# Minibinder variants against an Agromyces ACT domain-containing protein

Target, an ACT domain-containing protein from Agromyces: MAKDLLVTLEDQPGEGARLGEALGNAGVNIEGLCAIMDGGTGTVHVLVDDVAGARTALEGAGLTIEAETDVIVSPPLPDPDLDTPGRFGAMARAIADAGINITLVYVASRNRVVLATSDNQRATQLLQSMM

Starting binder: SRLRELIEEALREAGVDPDDVDIDQVIDYAMDFIYPEFDEDDLDGVEVNAFRNEKGDLVIVIALDGFVYVFIIN

The two are predicted to dock like this:
């Protein structure tokens, strides 16, 4: 249901600001963003509340959406006891043992985990059973 | 600034002399993604980590409430 947007930024300073301003000016809320800058090029994963609005705004700003991916978004984790060391590792092991690949992971606002997998429906059911 | 202090602290913990890194550039790139939502001096809750990956690259991770910035220095 939630979607991650993949945007590739090329070798110019200010490209992240252009992305953020395009979404902000369109009233699109960024719920999470993971940017990886390697050698002056950028790969940005962004989670938004309004996918159609984001698509229009980013394309209008001359930015290309390379992919849209369905993602699992965890509940917020405000409880310090939920920050137990090894919790992500246990989740990742359980998913791998079920034969499901994790293809994307990052953190959204309010300490939510964002996951894309080879089978999001099965991964969701598995993670819910571990609660 | 608070962000600069956190980056310097993370670099020292990773065994890297902060003077060997263009920290202003790291800050400028990170702020590209979070401006205008946050003021550089009002980045409550920001966390910074630094480490070397298996290839020996210096990796700086800056995280703030739904924004994660990874800067890889080779």
């Amino acid at each position: 249901m939630a979607k991650d947007l993949l945007v590739t930024l090329e070798d110019q300073p200010g490209e992240g600001a252009r992305l953020g301003e395009a979404l902000g000016n369109a009233g699109v809320n960024i719920e999470g963003l993971c940017a990886i800058m390697d050698g002056g090029t950028g790969t940005v994963h962004v989670l938004v509340d309004d996918v159609a609005g984001a698509r229009t705004a980013l394309e209008g700003a001359g930015l290309t959406i390379e992919a849209e991916t369905d993602v699992i978004v965890s509940p917020p984790l405000p409880d310090p006891d939920l920050d137990t060391p090894g919790r992500f590792g246990a989740m990742a092991r359980a998913i791998a043992d079920a034969g499901i690949n994790i293809t994307l992971v990052y953190v959204a606002s309010r300490n939510r985990v964002v996951l894309a997998t080879s089978d999001n429906q099965r991964a969701t059911q598995l993670l819910q059973s571990m609660m | 600034s608070r962000l600069r202090e956190l980056i310097e602290e993370a670099l020292r913990e990773a065994g890297v002399d902060p003077d060997d890194v263009d920290i202003d550039q790291v800050i400028d790139y990170a702020m590209d993604f979070i401006y205008p939502e946050f003021d550089e001096d009002d980045l409550d809750g920001v966390e910074v980590n630094a480490f070397r990956n298996e290839k020996g690259d210096l990796v700086i991770v800056i995280a703030l409430d739904g924004f994660v910035y990874v800067f890889i220095i080779n």

All structures and binding outcomes here were computed by a prediction model, and none was measured experimentally.

## Helix 2 and the hydrophobic patch

F33I, in the binder's helix 2, was predicted to weaken binding. F33 had rested against target L9, G16, L33, A35, M37 and V44, whereas the isoleucine design could not be placed reliably. A shorter, β-branched side chain probably could not span this hydrophobic patch. The starting binder remained the parent sequence.

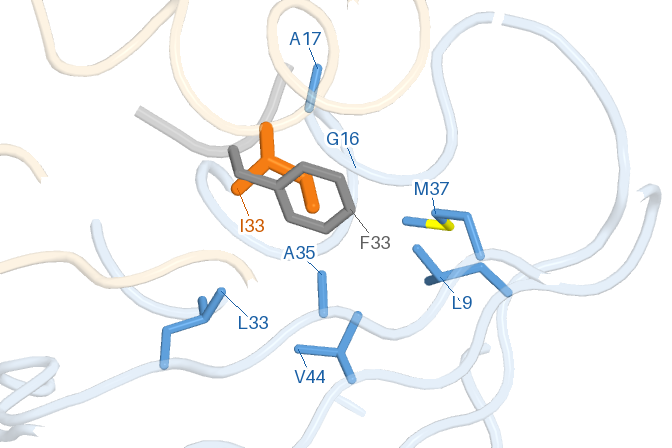
Binder edit F33I, with the old side chain in gray, the new one in orange, and target residues including L9, L33, M37 and V44 in blue. These views use one predicted model apiece and draw its polar contacts as dashes; only those that persist from model to model count as bonds in the text.

D32L+G66L also lowered predicted affinity and was dropped. Binder D32 had hydrogen-bonded to the backbone of target G14 and A17, and binder loop residue G66 to that of target L33. No dependable binding arrangement emerged. Losing the polar side chain or crowding the glycine site could each have been responsible.

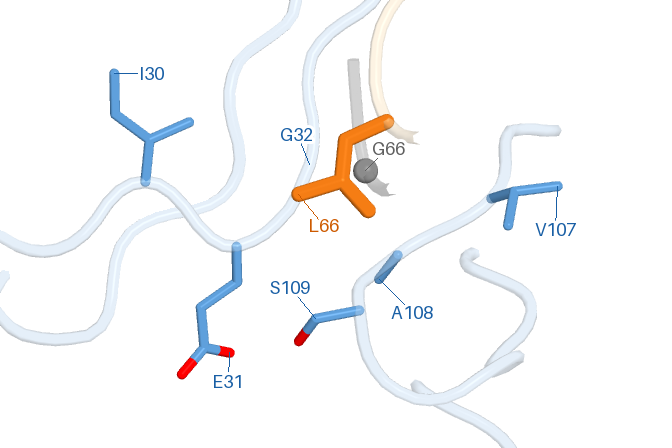
Binder edit G66L beside target I30, E31, G32 and V107 to S109.

## Strand 3 and its register

V68L+I72W, both in strand 3, was predicted to impair binding and was not kept. In the parent sequence this strand paired with a target strand: binder V68 bonded to the backbone of target L33 and A35 and touched C34, while binder I72 bonded to target M37 and lay against I36 and D38. The design's placement was uncertain, perhaps because one or both larger side chains disturbed the pairing.

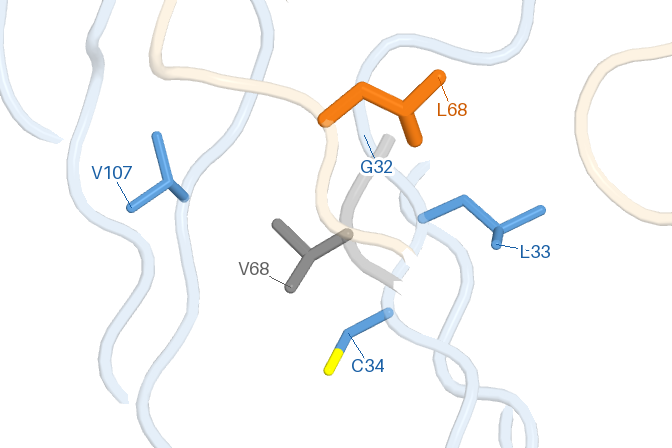
Binder edit V68L, overlaid on the earlier design's pose, near target G32, L33, C34 and V107.

With V68P, the modelled interface improved, and this design became the parent sequence. Proline has no backbone NH to donate, and P68 gave up the strand bonds to sit against target V107 and A108. The binder shifted, with its V70 taking over the pairing with target L33 and A35. Binder Q25 and V26 reached target M37, and binder F51 reached target P85, while binder G66, F67 and Y69 lost contacts. The benefit may have come from this new register as a whole.

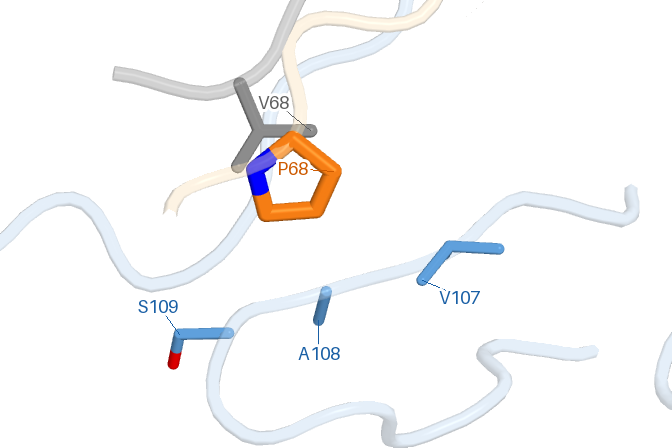
Binder edit V68P near target V107, A108 and S109, with the old binder overlaid on the new pose.

Predicted affinity was much lower for V26Y+V70F, which was discarded. Binder V26, in helix 2, had touched target M37, and binder V70 had fitted against target C34 and Y106. With aromatic rings at both sites, the prediction settled on no clear pose, suggesting too little room at one or both.

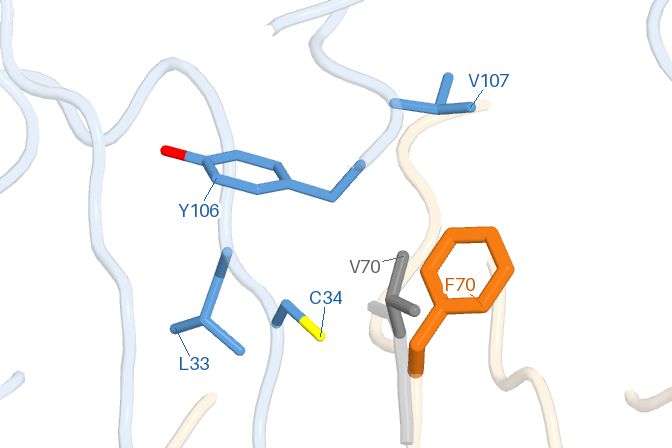
Binder edit V70F among target L33, C34, Y106 and V107.

F51D+I73M was predicted to strengthen binding, and both edits were carried forward. In strand 1, binder F51 had contacted target T84, P85 and F88, while D51 found no lasting partner. In strand 3, M73 touched target M37 as isoleucine had, and binder F67 regained target L33. These contacts did not clearly explain the gain.

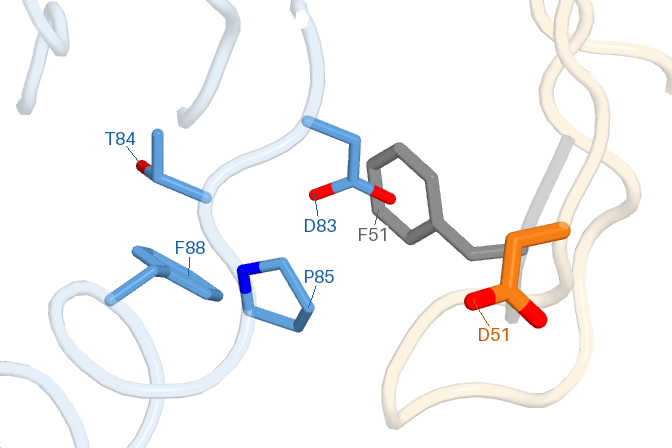
Binder edit F51D near target D83, T84, P85 and F88.

## Helix 2 and strand 3 side by side

The modelled interface deteriorated sharply with F33Y+N74D, so the parent sequence stood. Binder F33 had lain against target L9, G16, L33 and V44, and the binder's terminal N74 had shared a backbone hydrogen bond with target M37. The design had no trustworthy pose. Burying a hydroxyl in the nonpolar patch may have been costly, although the added charge could also have contributed.

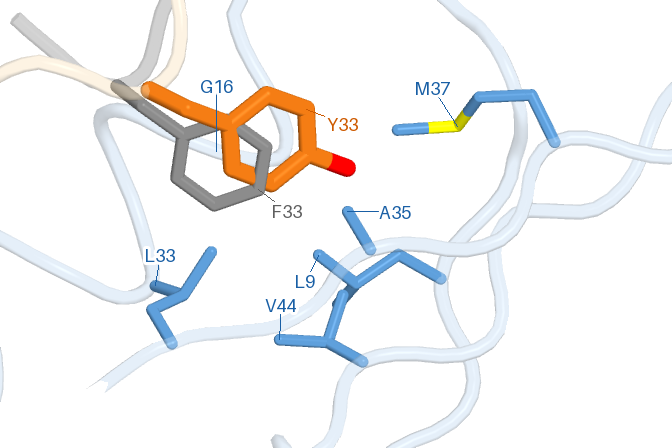
Binder edit F33Y among target L9, G16, L33, A35, M37 and V44.

V70I was predicted to weaken binding and was set aside. Like valine, I70 bonded to the backbone of target L33 and A35 and touched C34 and V107. However, binder F67 came away from target L33, and binder I72 from target I36. In this register, the extra carbon may have nudged the strand out of place.

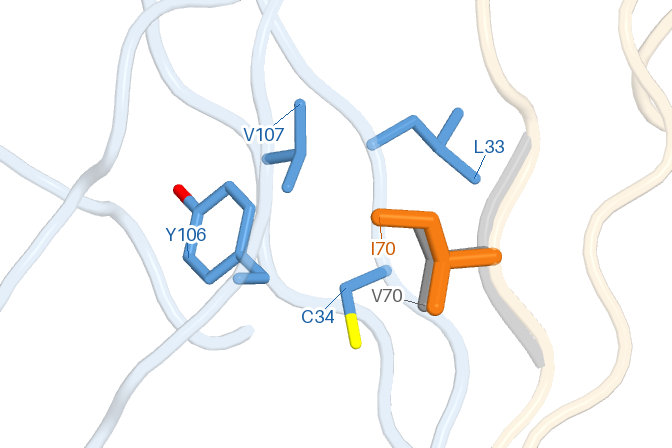
Binder edit V70I beside target L33, C34, Y106 and V107.

Y29R+P68Q gave higher predicted affinity and became the parent sequence. In helix 2, Y29 had leaned on target A35 and M37; R29 instead formed a salt bridge with target D11, hydrogen-bonded to its backbone and ran alongside Q12 and P13. Binder Q68 restored the pairing with target L33 and A35 that proline had lacked, touched C34 and hydrogen-bonded to the backbone of target V107. The binder shifted again, bringing its F33 onto target A35 and M37 as its Q25 and V26 withdrew. Both edits supplied plausible polar anchors, but their contributions could not be separated.

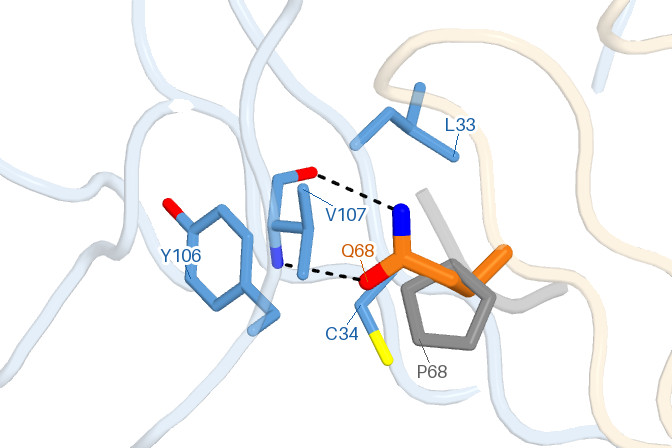
Binder edit P68Q near target L33, C34, Y106 and V107, with the old binder overlaid on the new pose.

## Strand 3 near target I36 and M37

F71R was predicted to improve binding and was retained. Binder F71 had rested on target M37, whereas R71 only grazed target D11 and M37. Elsewhere, binder D32 gained hydrogen bonds to the backbone of target E15, G16 and A17, and binder D65 left target S109. Those bonds, or a positive charge near the acidic D11, may have helped.

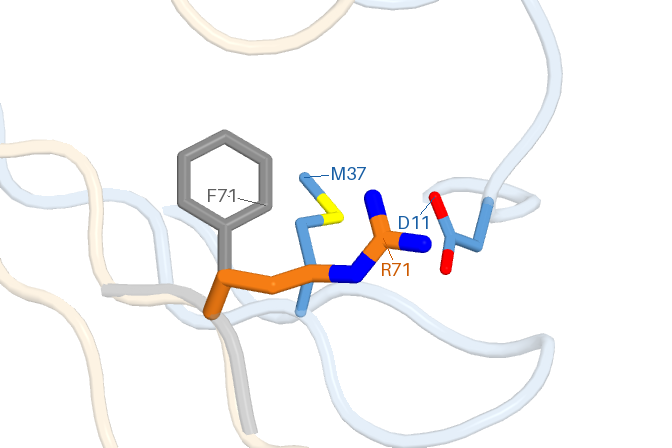
Binder edit F71R beside target D11 and M37.

R71V left predicted affinity essentially unchanged, and the parent sequence kept arginine. V71 contacted target M37 and binder D65 returned to target S109, but binder D32 lost its added bonds. The gains and losses may have offset each other.

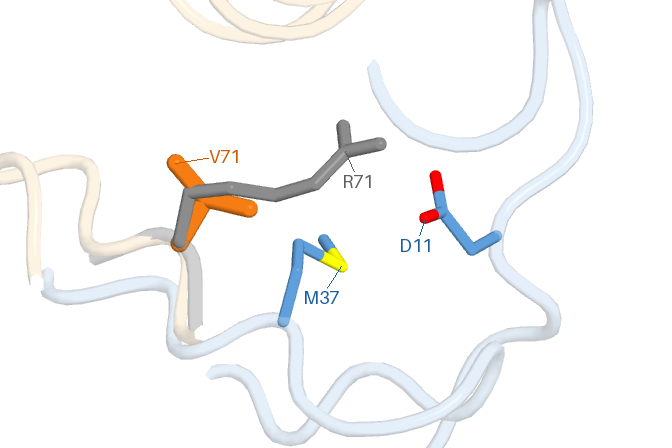
Binder edit R71V with target D11 and M37.

The modelled interface improved with D51F+V70I, and both edits were adopted. Binder position 51 had no persistent target contact before or after. I70, like the valine it replaced, paired with target A35 and M37 and lay against I36, while binder D32 lost its added bonds, so the contacts offered no clear explanation. V70I had been unfavorable when it faced target C34 and V107; the different register may have suited it better, or the gain may have come from F51.

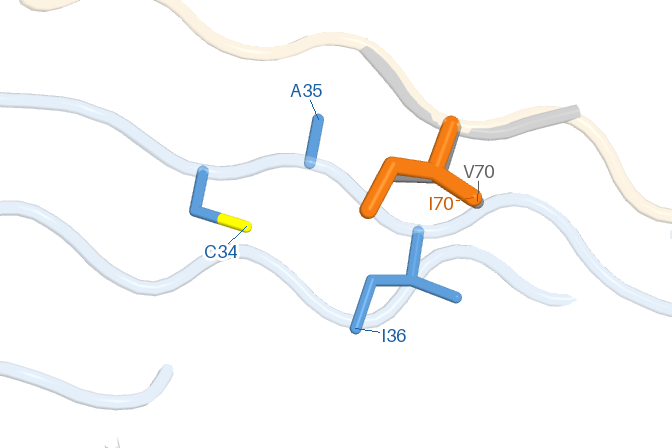
Binder edit V70I against target C34, A35 and I36.

## Helix 2 and the target's D11 loop

D32T was predicted to impair binding and was not kept. Binder D32 had hydrogen-bonded to the backbone of target G14 and A17, where the loop entered a helix, but T32 merely brushed target G16 and A17. A carboxylate suits the exposed NH groups at the start of a helix, and neutral threonine was probably a poor substitute.

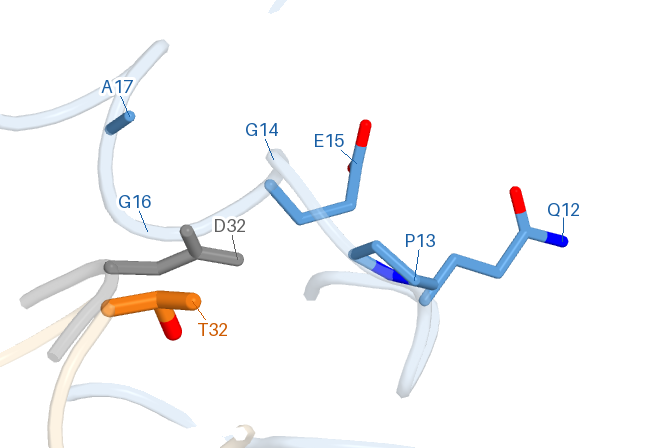
Binder edit D32T beside the target stretch from Q12 to A17.

R29Y+Y69F lowered predicted affinity greatly and was rejected. Y29 still hydrogen-bonded to target D11 and touched Q12 and P13, but could not form the salt bridge. In strand 3, F69 contacted target M37 as tyrosine had. The lost charge pairing was a plausible cause, though the missing hydroxyl at binder position 69 could also have mattered.

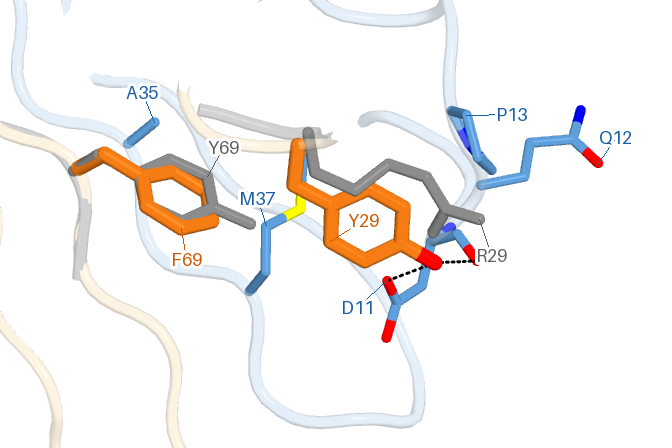
Binder edits R29Y+Y69F with target D11, Q12, P13, A35 and M37.

With R29E+F33L, the modelled interface deteriorated, and neither edit was kept. E29 lost arginine's hold on target D11, possibly through charge repulsion, and only skimmed target M37. Of the patch that phenylalanine had covered, the binder's new leucine reached only target G16. Binder D32 also lost its bonds to target G14 and A17, suggesting that helix 2 had loosened.

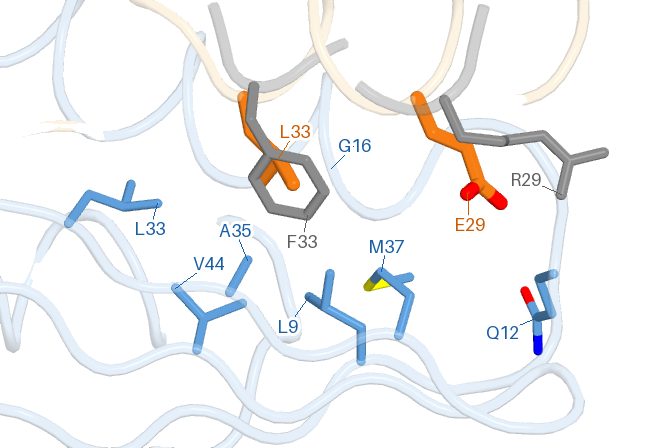
Binder edits R29E+F33L with target residues including L9, Q12, G16, L33 and M37.

## Side chains facing target V107, D11 and I36

Q68I was predicted to weaken binding substantially, so glutamine stayed. I68 preserved the backbone pairing with target L33 and A35 and touched C34 and Y106, but lost the contact and hydrogen bond with target V107. This single edit suggested that glutamine's polar reach added something beyond strand pairing.

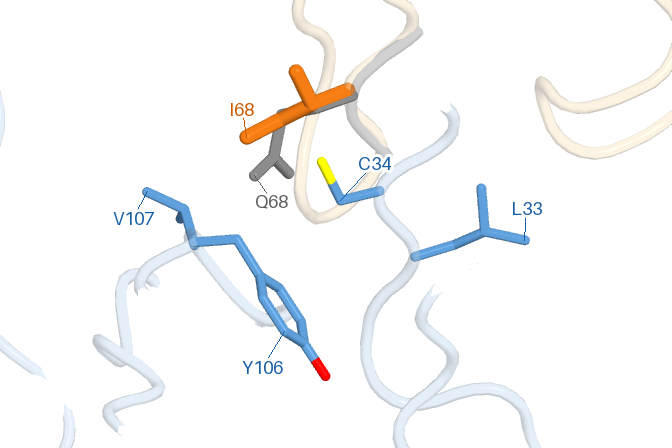
Binder edit Q68I among target L33, C34, Y106 and V107.

Predicted affinity was lower for R29K, and the parent sequence was unchanged. K29 kept the salt bridge and backbone hydrogen bond with target D11 but no longer lay against target Q12 and P13. Charge alone seemed insufficient; arginine's broad, flat guanidinium group may have fitted the loop better.

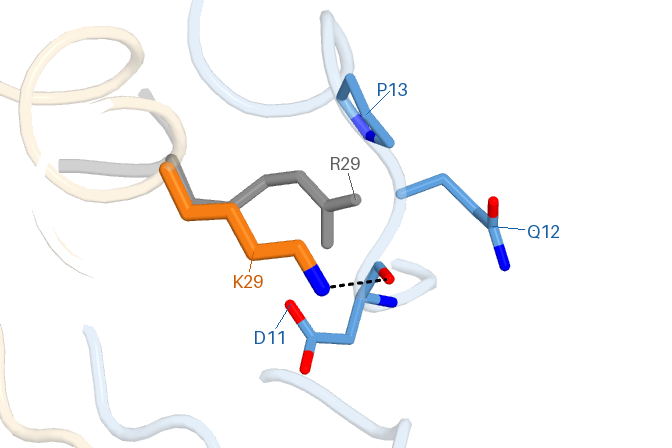
Binder edit R29K beside target D11, Q12 and P13.

I70M+R71H was predicted to impair binding and was dropped. M70 kept isoleucine's contacts with target A35, I36 and M37. H71 made only glancing contact with target M37 and lacked the salt bridge to target D11 that R71 formed in this parent sequence. Binder R29 also lost its bond to the backbone of that aspartate. The looser hold on the loop may have outweighed new contacts from binder Y69 and I72 to target A35 and I36.

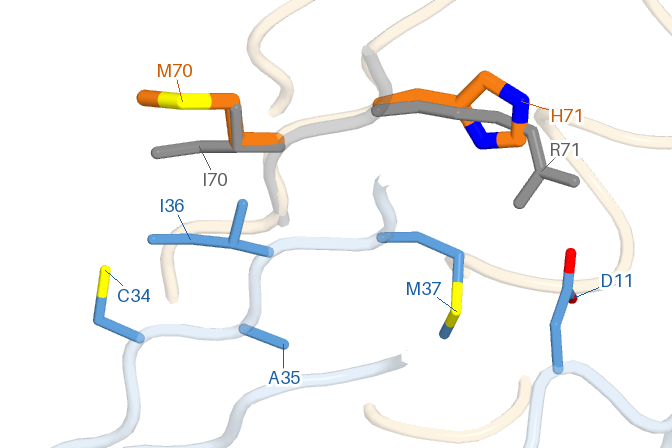
Binder edits I70M+R71H with target D11 and C34 to M37.

## The whole interface

The best design carried Y29R+V68Q+V70I+F71R+I73M relative to the start. Its interface was modelled with confidence, and its predicted binding was far stronger.

Best sequence: SRLRELIEEALREAGVDPDDVDIDQVIDRAMDFIYPEFDEDDLDGVEVNAFRNEKGDLVIVIALDGFQYIRIMN

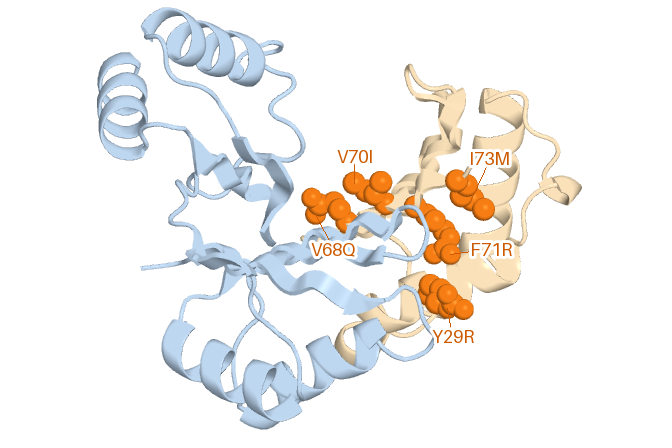
The final complex, with the target in pale blue, the binder in pale orange and side chains that differ from the start as orange spheres.

The predictions favored a binder that paired its strand 3, through positions 68, 70 and 72, with the backbone of target L33, A35 and M37. On that strand they preferred glutamine at 68, reaching the backbone of target V107. Isoleucine at 70 was accommodated when it faced target I36, and position 71 accepted arginine or valine about equally. On helix 2, they favored arginine at 29 for target D11 to P13, aspartate at 32 for the backbone around target G14 to A17, and phenylalanine at 33 for the hydrophobic patch.

The predictions disfavored lysine at binder position 29, threonine at 32, and isoleucine at 33 or 68. Designs with glutamate at 29, leucine or tyrosine at 33, leucine at 66, or large aromatics at 70 or 72 also fared worse, although those edits were seen only in combinations.